# Mutating a minibinder against CD209 antigen-like protein A

The target is CD209 antigen-like protein A from Priapulus caudatus, possibly just one domain of it.

Target sequence: MMVRSITECSVVCARTQGCTGYNIEITTASRKQCELSAYSDTDVGGAIVTDNNYNFYTKVNSGECPADFVEFRGNCYYIETLNTKTWQKARDHCISMGADLVSLESPGETDFVAPQLPPSWWTGGNDVAVDTQWVWVATGRQVGMCAPIPWGPREPSGGGENYMFAKTSYLRGDDGGSYSTNYVCEKSP

Starting binder, 64 residues: MVYAVYIGNFKAQFKEKEDAKKLVKQILEENGIDPDKVDLDKADIYFKDGKNGVKLTLDEEPPR

In silico complex, binder last:
């Protein structure tokens, strides 16, 4: 179908039953081809699909989040500000709800979460398996894969098994995990 | 690292930040918004396409 803008293609897909993505012609012309699809993000594995003539868009899965979770970009977040826990007890609570400690893998995710609770709060970041090699506990993926970890001054302090927490000004700190503080859980719907 | 452009609940991904920025600029221009008056590195840009509110975001993500 022909559309006058990229956002028109998005709106048409959003209003069409069974539409979970679209392809839009790469052109500066006032009208462009918009092709609706029913394939999901998982069908393409989240891969970047390149075509000289079309850009590809997939619907972010926004299934219902459990009670007490808030939704952001197709994920569900549990933000605990009252019942502080050590790192392991916080993780155990996340697991009991079908979640795990949050993996802060994009600036936008941090910008969504951080204003909703005061510092400090546990994340899933840790270097327990291999000292100085920080991974997200939920996925095993390397922390800071794309950019340096925003460590606070003199952080990480190092030594032993360490866990990552958020601190003032969106900076990160490390701790042995016995300190009791707030935490954030994350799950897919 | 990849760069994601979110248009409401839809996402496109790019290997290069400049390609993602070009897309964001095109979307803004198509909706009557001067890209030079917007900080493209800010989290969210909100505008209307007719009666519909649209949230446009450029962000960095690990590859999938």
């Amino acid at each position: 179908m022909m559309v006058r803008s990229i956002t028109e293609c998005s709106v048409v897909c959003a209003r069409t039953q069974g539409c979970t993505g679209y392809n839009i012609e790469i052109t500066t012309a006032s009208r462009k081809q918009c092709e609706l699809s029913a394939y999901s993000d998982t069908d393409v594995g989240g891969a970047i699909v390149t075509d000289n003539n079309y850009n590809f868009y997939t619907k972010v899965n926004s299934g219902e989040c459990p009670a007490d979770f808030v939704e952001f970009r197709g994920n569900c977040y549990y933000i605990e500000t009252l019942n502080t826990k050590t790192w392991q007890k916080a993780r155990d609570h996340c697991i009991s709800m079908g979640a795990d400690l949050v993996s802060l893998e994009s600036p936008g995710e941090t910008d969504f979460v951080a204003p909703q609770l005061p510092p400090s709060w546990w994340t899933g970041g840790n270097d327990v398996a291999v000292d100085t090699q920080w991974v997200w506990v939920a996925t095993g993926r390397q922390v800071g894969m794309c950019a340096p970890i925003p460590w606070g001054p003199r952080e990480p302090s190092g030594g032993g098994e360490n866990y990552m927490f958020a601190k003032t000004s969106y900076l990160r700190g490390d701790d042995g995990g016995s300190y009791s503080t707030n935490y954030v859980c994350e799950k897919s719907p | 690292m990849v760069y994601a452009v979110y248009i409401g609940n839809f996402k496109a991904q790019f290997k290069e930040k400049e390609d993602a920025k070009k897309l964001v600029k095109q979307i803004l221009e198509e909706n009557g918004i001067d890209p030079d008056k917007v900080d493209l590195d800010k989290a969210d840009i909100y505008f209307k396409d007719g009666k519909n509110g649209v949230k446009l975001t450029l962000d960095e993500e690990p590859p999938r």

The site on the target includes a helix bearing I6, T7, S10 and V11, a neighbouring strand from N55 to K59, and loops carrying V60, R73, E105, R141 and C146. All structures and binding changes here are a model's predictions, not observations.

Each round mutates the best binder so far, called the reference, and is compared with it.

## Round 1

Q: Does I7L, in the binder's first strand, bring about stronger predicted binding than the reference shows?

A: No; predicted binding roughly matches the reference. Isoleucine rests against target Y57, whereas leucine meets target I6, and binder F47 and D49 lose touch with target T7. This looks like an even exchange of contacts, and the reference stays.

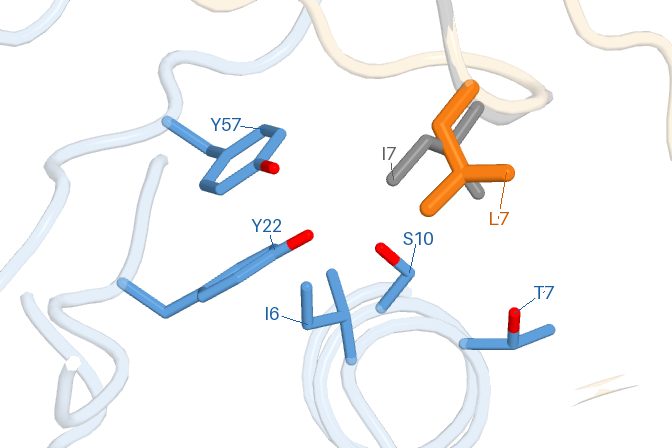
I7L near target I6, T7 and Y57, with the old side chain gray, the new one orange and target residues blue. Each close-up shows one of several predicted models, with close polar atoms joined by dashes; the text follows the consensus of the predictions, so the two can differ.

## Round 2

Q: Is the loop mutation K15R predicted to give a stronger binder, a weaker binder or no change?

A: Essentially no change. Lysine only grazes target I48, while arginine lies against it. The charge is the same, and the extra contact apparently adds little. K15 stays.

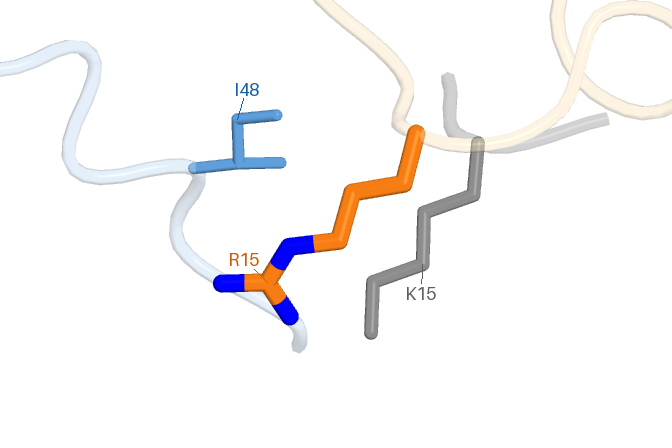
K15R beside target I48.

## Round 3

Q: Would K11R, in the second strand, make a stronger or a weaker candidate for binding?

A: Stronger, the model suggests. Both residues form a backbone hydrogen bond with target T58, but arginine adds a salt bridge to target D41 and contact with target V60. Its longer reach and broad charged tip may explain the gain. K11R joins the reference.

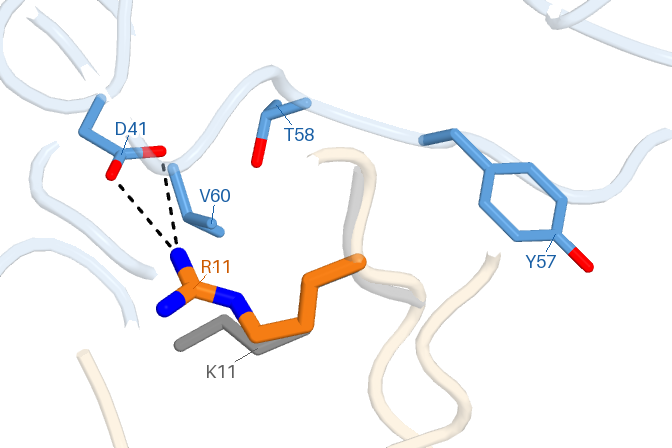
K11R with target D41, Y57, T58 and V60.

## Round 4

Q: Does N9D+D49S+V54F, changing a loop and the third and fourth strands, strengthen predicted binding?

A: Yes, stronger binding is predicted. Binder position 9 keeps its backbone hydrogen bond with target V60. S49 preserves the hydrogen bond to target T7 and also nestles against it. Where valine hardly reached T7, F54 covers target T7, S10 and V11.

Binder R11 loses its salt bridge, while E61 gains one with target R73. Fuller coverage of the target helix plausibly helps, but no single mutation can take the credit. All three are carried forward.

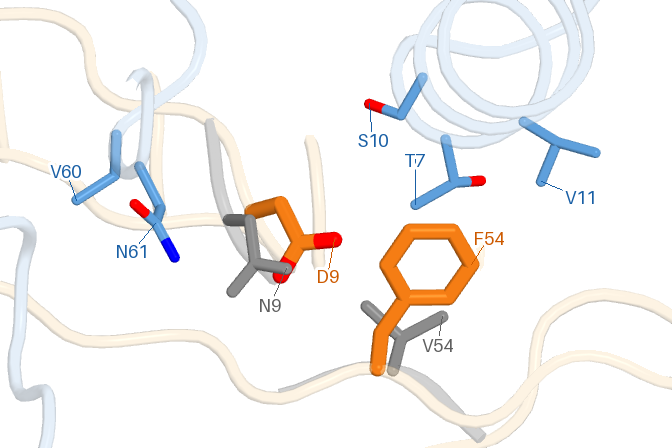
N9D and V54F with target T7, S10, V11 and V60.

## Round 5

Q: In which bin does F54T, in the fourth strand, belong: stronger, weaker or unchanged?

A: Weaker, by prediction. The phenylalanine ring spans target T7, S10 and V11, whereas threonine makes no lasting contact with the target. A small polar side chain probably cannot cover this stretch of helix. F54 stays.

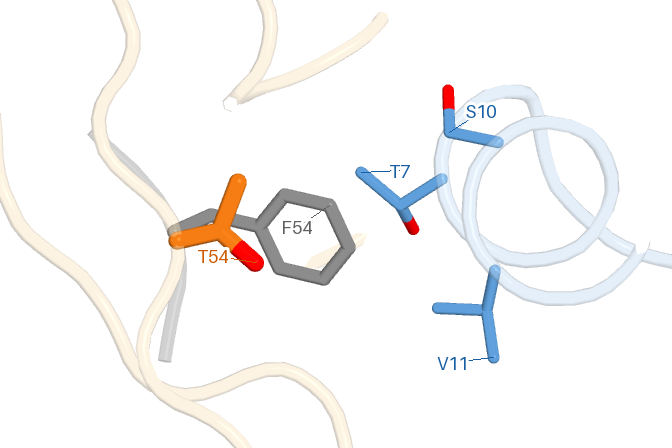
F54T facing target T7, S10 and V11.

## Round 6

Q: Would F54T+E60N+E61T, all in the fourth strand, be a stronger or a weaker candidate?

A: Much weaker, the model suggests. Binder position 54 again loses the target helix, and T61 gives up the salt bridge to target R73. N60 gains a hydrogen bond to the backbone of target C146, which E60 only skimmed. The drop exceeds that of F54T alone, so removing the two glutamates probably adds a cost, though their shares are unknown. The reference stays.

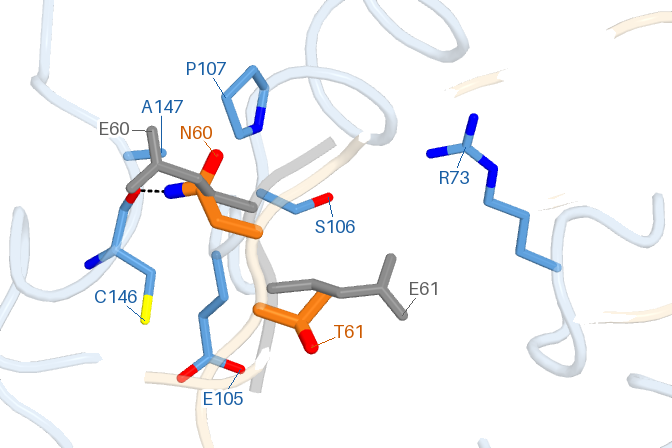
E60N and E61T near target R73, E105, S106 and C146.

## Round 7

Q: Does F10M, in the second strand, improve predicted binding?

A: No, predicted binding weakens. Phenylalanine sits among target S10, C13, A14, Y22 and K59. Methionine keeps the last two and adds target G21, Y57 and T58, but leaves the three helix residues. A rigid ring seems to fill this space between helix and strands better than a flexible chain. F10 stays.

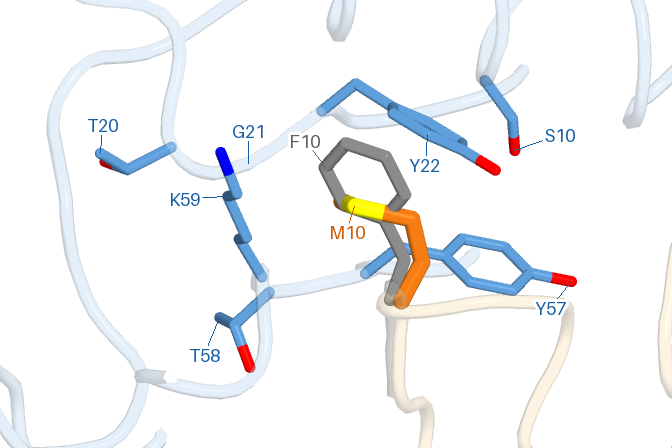
F10M among target S10, G21, Y22, Y57, T58 and K59.

## Round 8

Q: Is L23A, in the binder's helix, predicted to be stronger, weaker or unchanged?

A: Stronger, by a large predicted margin. Leucine leans on target Y57, while alanine only brushes target I6, N55 and Y57. Binder F10 now reaches Y57 and R11 regains target D41, although F54 loses target S10 and E61 loses its salt bridge.

Removing bulk may let the surfaces settle together, but the contacts alone do not explain so large a gain. L23A joins the reference.

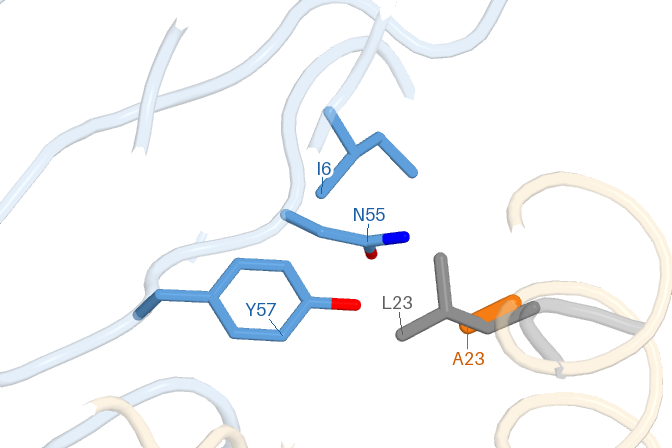
L23A near target I6, N55 and Y57.

## Round 9

Q: Would F10L+K55R+P62G, spread over two strands and the C-terminal loop, be a stronger or a weaker candidate?

A: Far weaker, according to the model. L10 loses the ring's contacts with target C13, A14 and Y57. Binder R55, replacing a lysine that hardly met the target, pairs with target D111 but approaches the like-charged target R73. Proline lay against target E105, R141 and C146, whereas glycine only skims C146.

Binder D9 also loses its backbone bond with target V60. Any of these changes could contribute, and none of the mutations is kept.

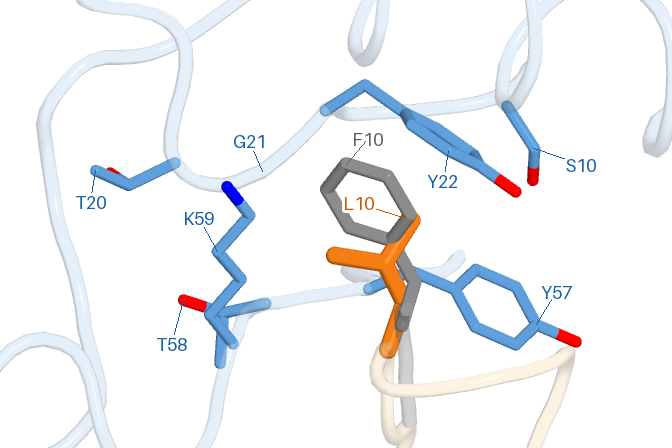
F10L among target S10, Y22, Y57, T58 and K59.

## Round 10

Q: Does D9G+E30S+P62K, changing two loops and the helix, bring about stronger predicted binding?

A: No, predicted binding weakens sharply. G9 retains the backbone bond with target V60. S30 still hydrogen-bonds to the backbone of target I6 but loses glutamate's salt bridge with target K32. K62 holds none of proline's contacts, and binder R11 lets go of target D41. Lost charge pairing and lost packing may both matter. The reference stays.

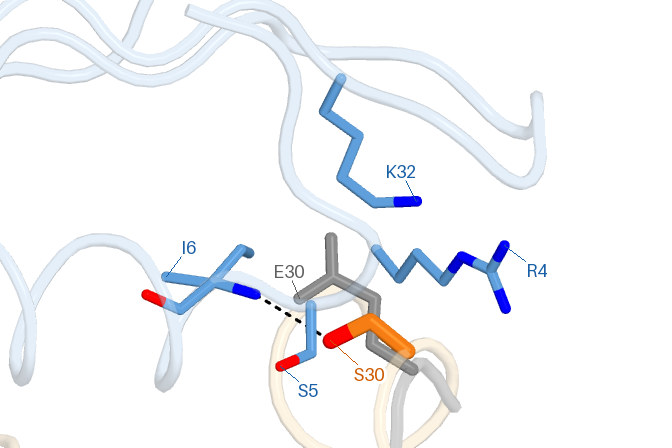
E30S near target S5, I6 and K32, with the old binder laid onto the new pose.

## Round 11

Q: Which bin fits M1L, at the binder's N-terminus: stronger, weaker or unchanged?

A: Weaker, as modelled. Methionine and leucine both touch target C146, so the contacts do not explain the decline. Perhaps the unbranched chain adapts better to this loop. M1 stays.

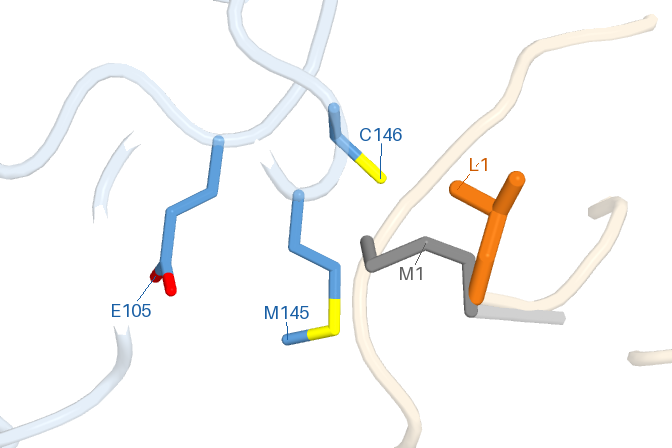
M1L near target E105, M145 and C146.

## Round 12

Q: Would P62K alone, in the C-terminal loop, be a stronger or a weaker candidate?

A: Far weaker, the model indicates. Of proline's target partners E105, R141 and C146, lysine keeps only R141, itself positively charged. Binder D59 also loses its packing against target R73 and its hydrogen bond to the backbone of target G108.

Proline's rigid ring probably holds this end of the binder in place. That would fit rounds 9 and 10, where it was also replaced. P62 stays.

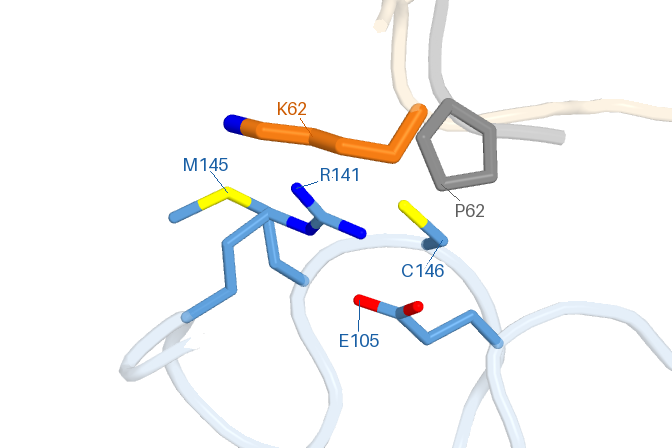
P62K with target E105, R141, M145 and C146.

## Round 13

Q: Does R11N, in the second strand, strengthen predicted binding?

A: No, binding is predicted to weaken. Asparagine preserves the backbone bond with target T58 and the contact with target V60, but the salt bridge to target D41 disappears. Neither it nor the original lysine makes that bridge, which suggests that arginine's reach and charge work together. R11 stays.

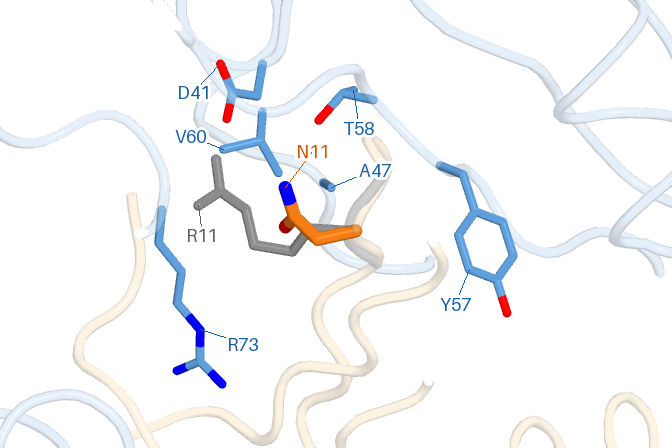
R11N with target D41, T58 and V60.

## Round 14

Q: Is Y6R, in the first strand, predicted to give a stronger binder, a weaker binder or no change?

A: A much weaker binder. Tyrosine lies against target V60 and R73, while arginine makes only glancing contact with either. Binder D59 again loses its bond to target G108. An aromatic ring can pair favorably with R73, whereas a second positive charge is likely repelled. Y6 stays.

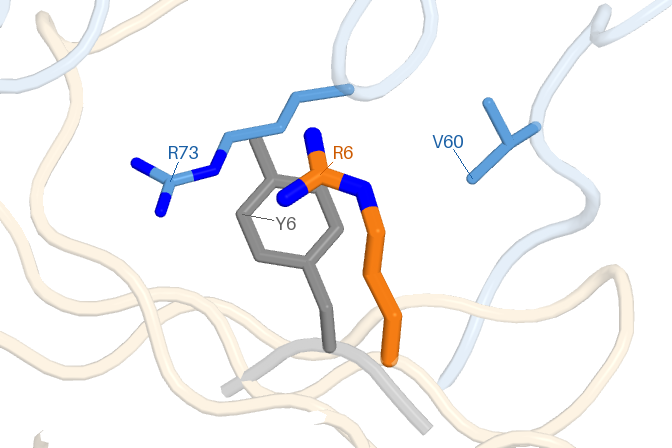
Y6R beside target V60 and R73.

## Round 15

Q: Would I7L, now made on the current reference, be a stronger or a weaker candidate?

A: Stronger, the prediction says. Isoleucine touches target T7 and Y57, and leucine keeps only T7. Elsewhere, binder Q26 regains a hydrogen bond to the backbone of target T27, and E61 regains its salt bridge with target R73.

The benefit may therefore be indirect. The same mutation made little difference in round 1, so its effect appears to depend on the mutations adopted since. I7L joins the reference.

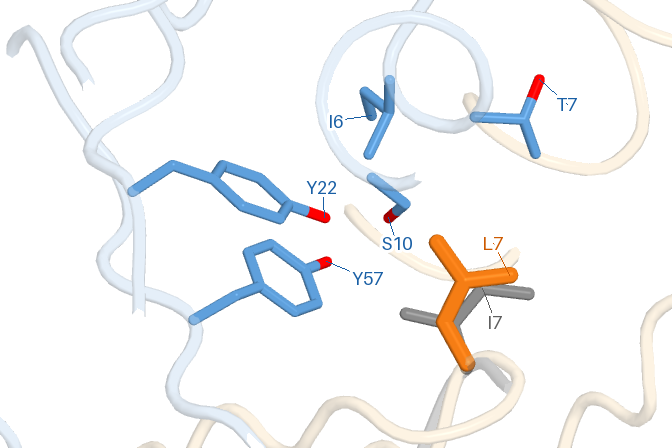
I7L near target I6, T7, S10 and Y57.

## Round 16

Q: Does R64K, at the binder's C-terminus, bring about stronger predicted binding?

A: No, predicted binding weakens. Arginine hydrogen-bonds to the backbone of target R73, while lysine only grazes target D41, and binder E61 loses its salt bridge with R73. Charge is conserved, so arginine's length and hydrogen-bonding geometry probably matter. R64 stays.

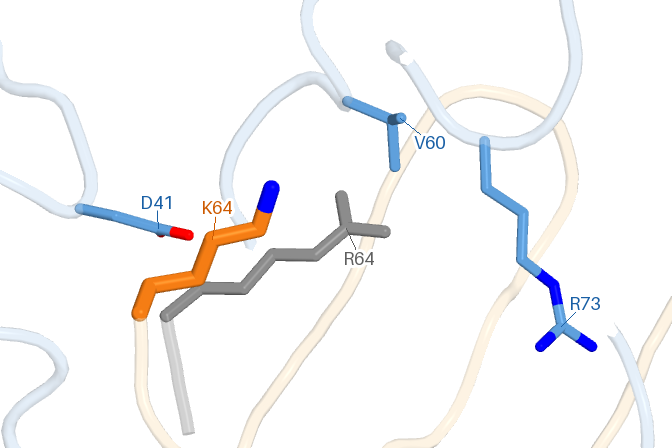
R64K near target D41, V60 and R73.

## What the target wants

The best design comes from round 15 and carries I7L+N9D+K11R+L23A+D49S+V54F. It is predicted to bind far better than the start, with a confidently modelled interface.

Final binder: MVYAVYLGDFRAQFKEKEDAKKAVKQILEENGIDPDKVDLDKADIYFKSGKNGFKLTLDEEPPR

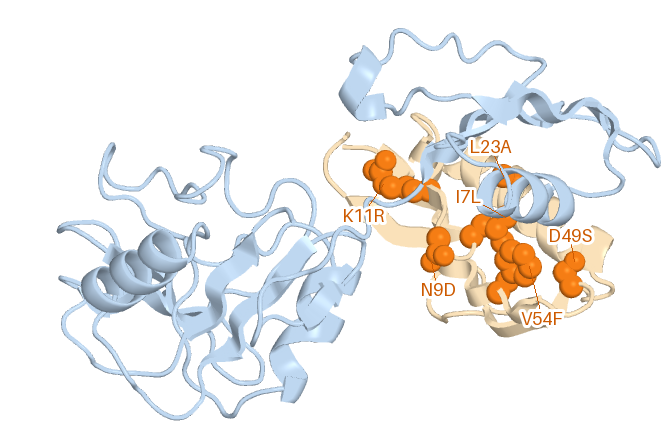
The final complex, with the target pale blue, the binder pale orange and side chains that differ from the start as orange spheres.

The predictions favor aromatic rings at three binder positions: F10 between the target's helix and strands, F54 over target T7 and V11, and Y6 against target V60 and R73. Binder positions 9 and 11 make backbone bonds to target V60 and T58. Arginine is preferred at 11, although its salt bridge is intermittent and absent from the final model.

Near target Y57, the predictions favor a small alanine at binder position 23 and, in this background, leucine at 7. Along the target's other loops, they favor binder M1, a rigid P62 and a hydrogen-bonding R64. Binder D59 and E61 pair with target R73, and E30 with target K32, though these acids were never tested singly.

The predictions argue against replacing the aromatic rings or the proline, restoring leucine's bulk at 23, or placing a positive charge at 6 beside target R73. Even conservative swaps such as M1L and R64K can cost predicted binding.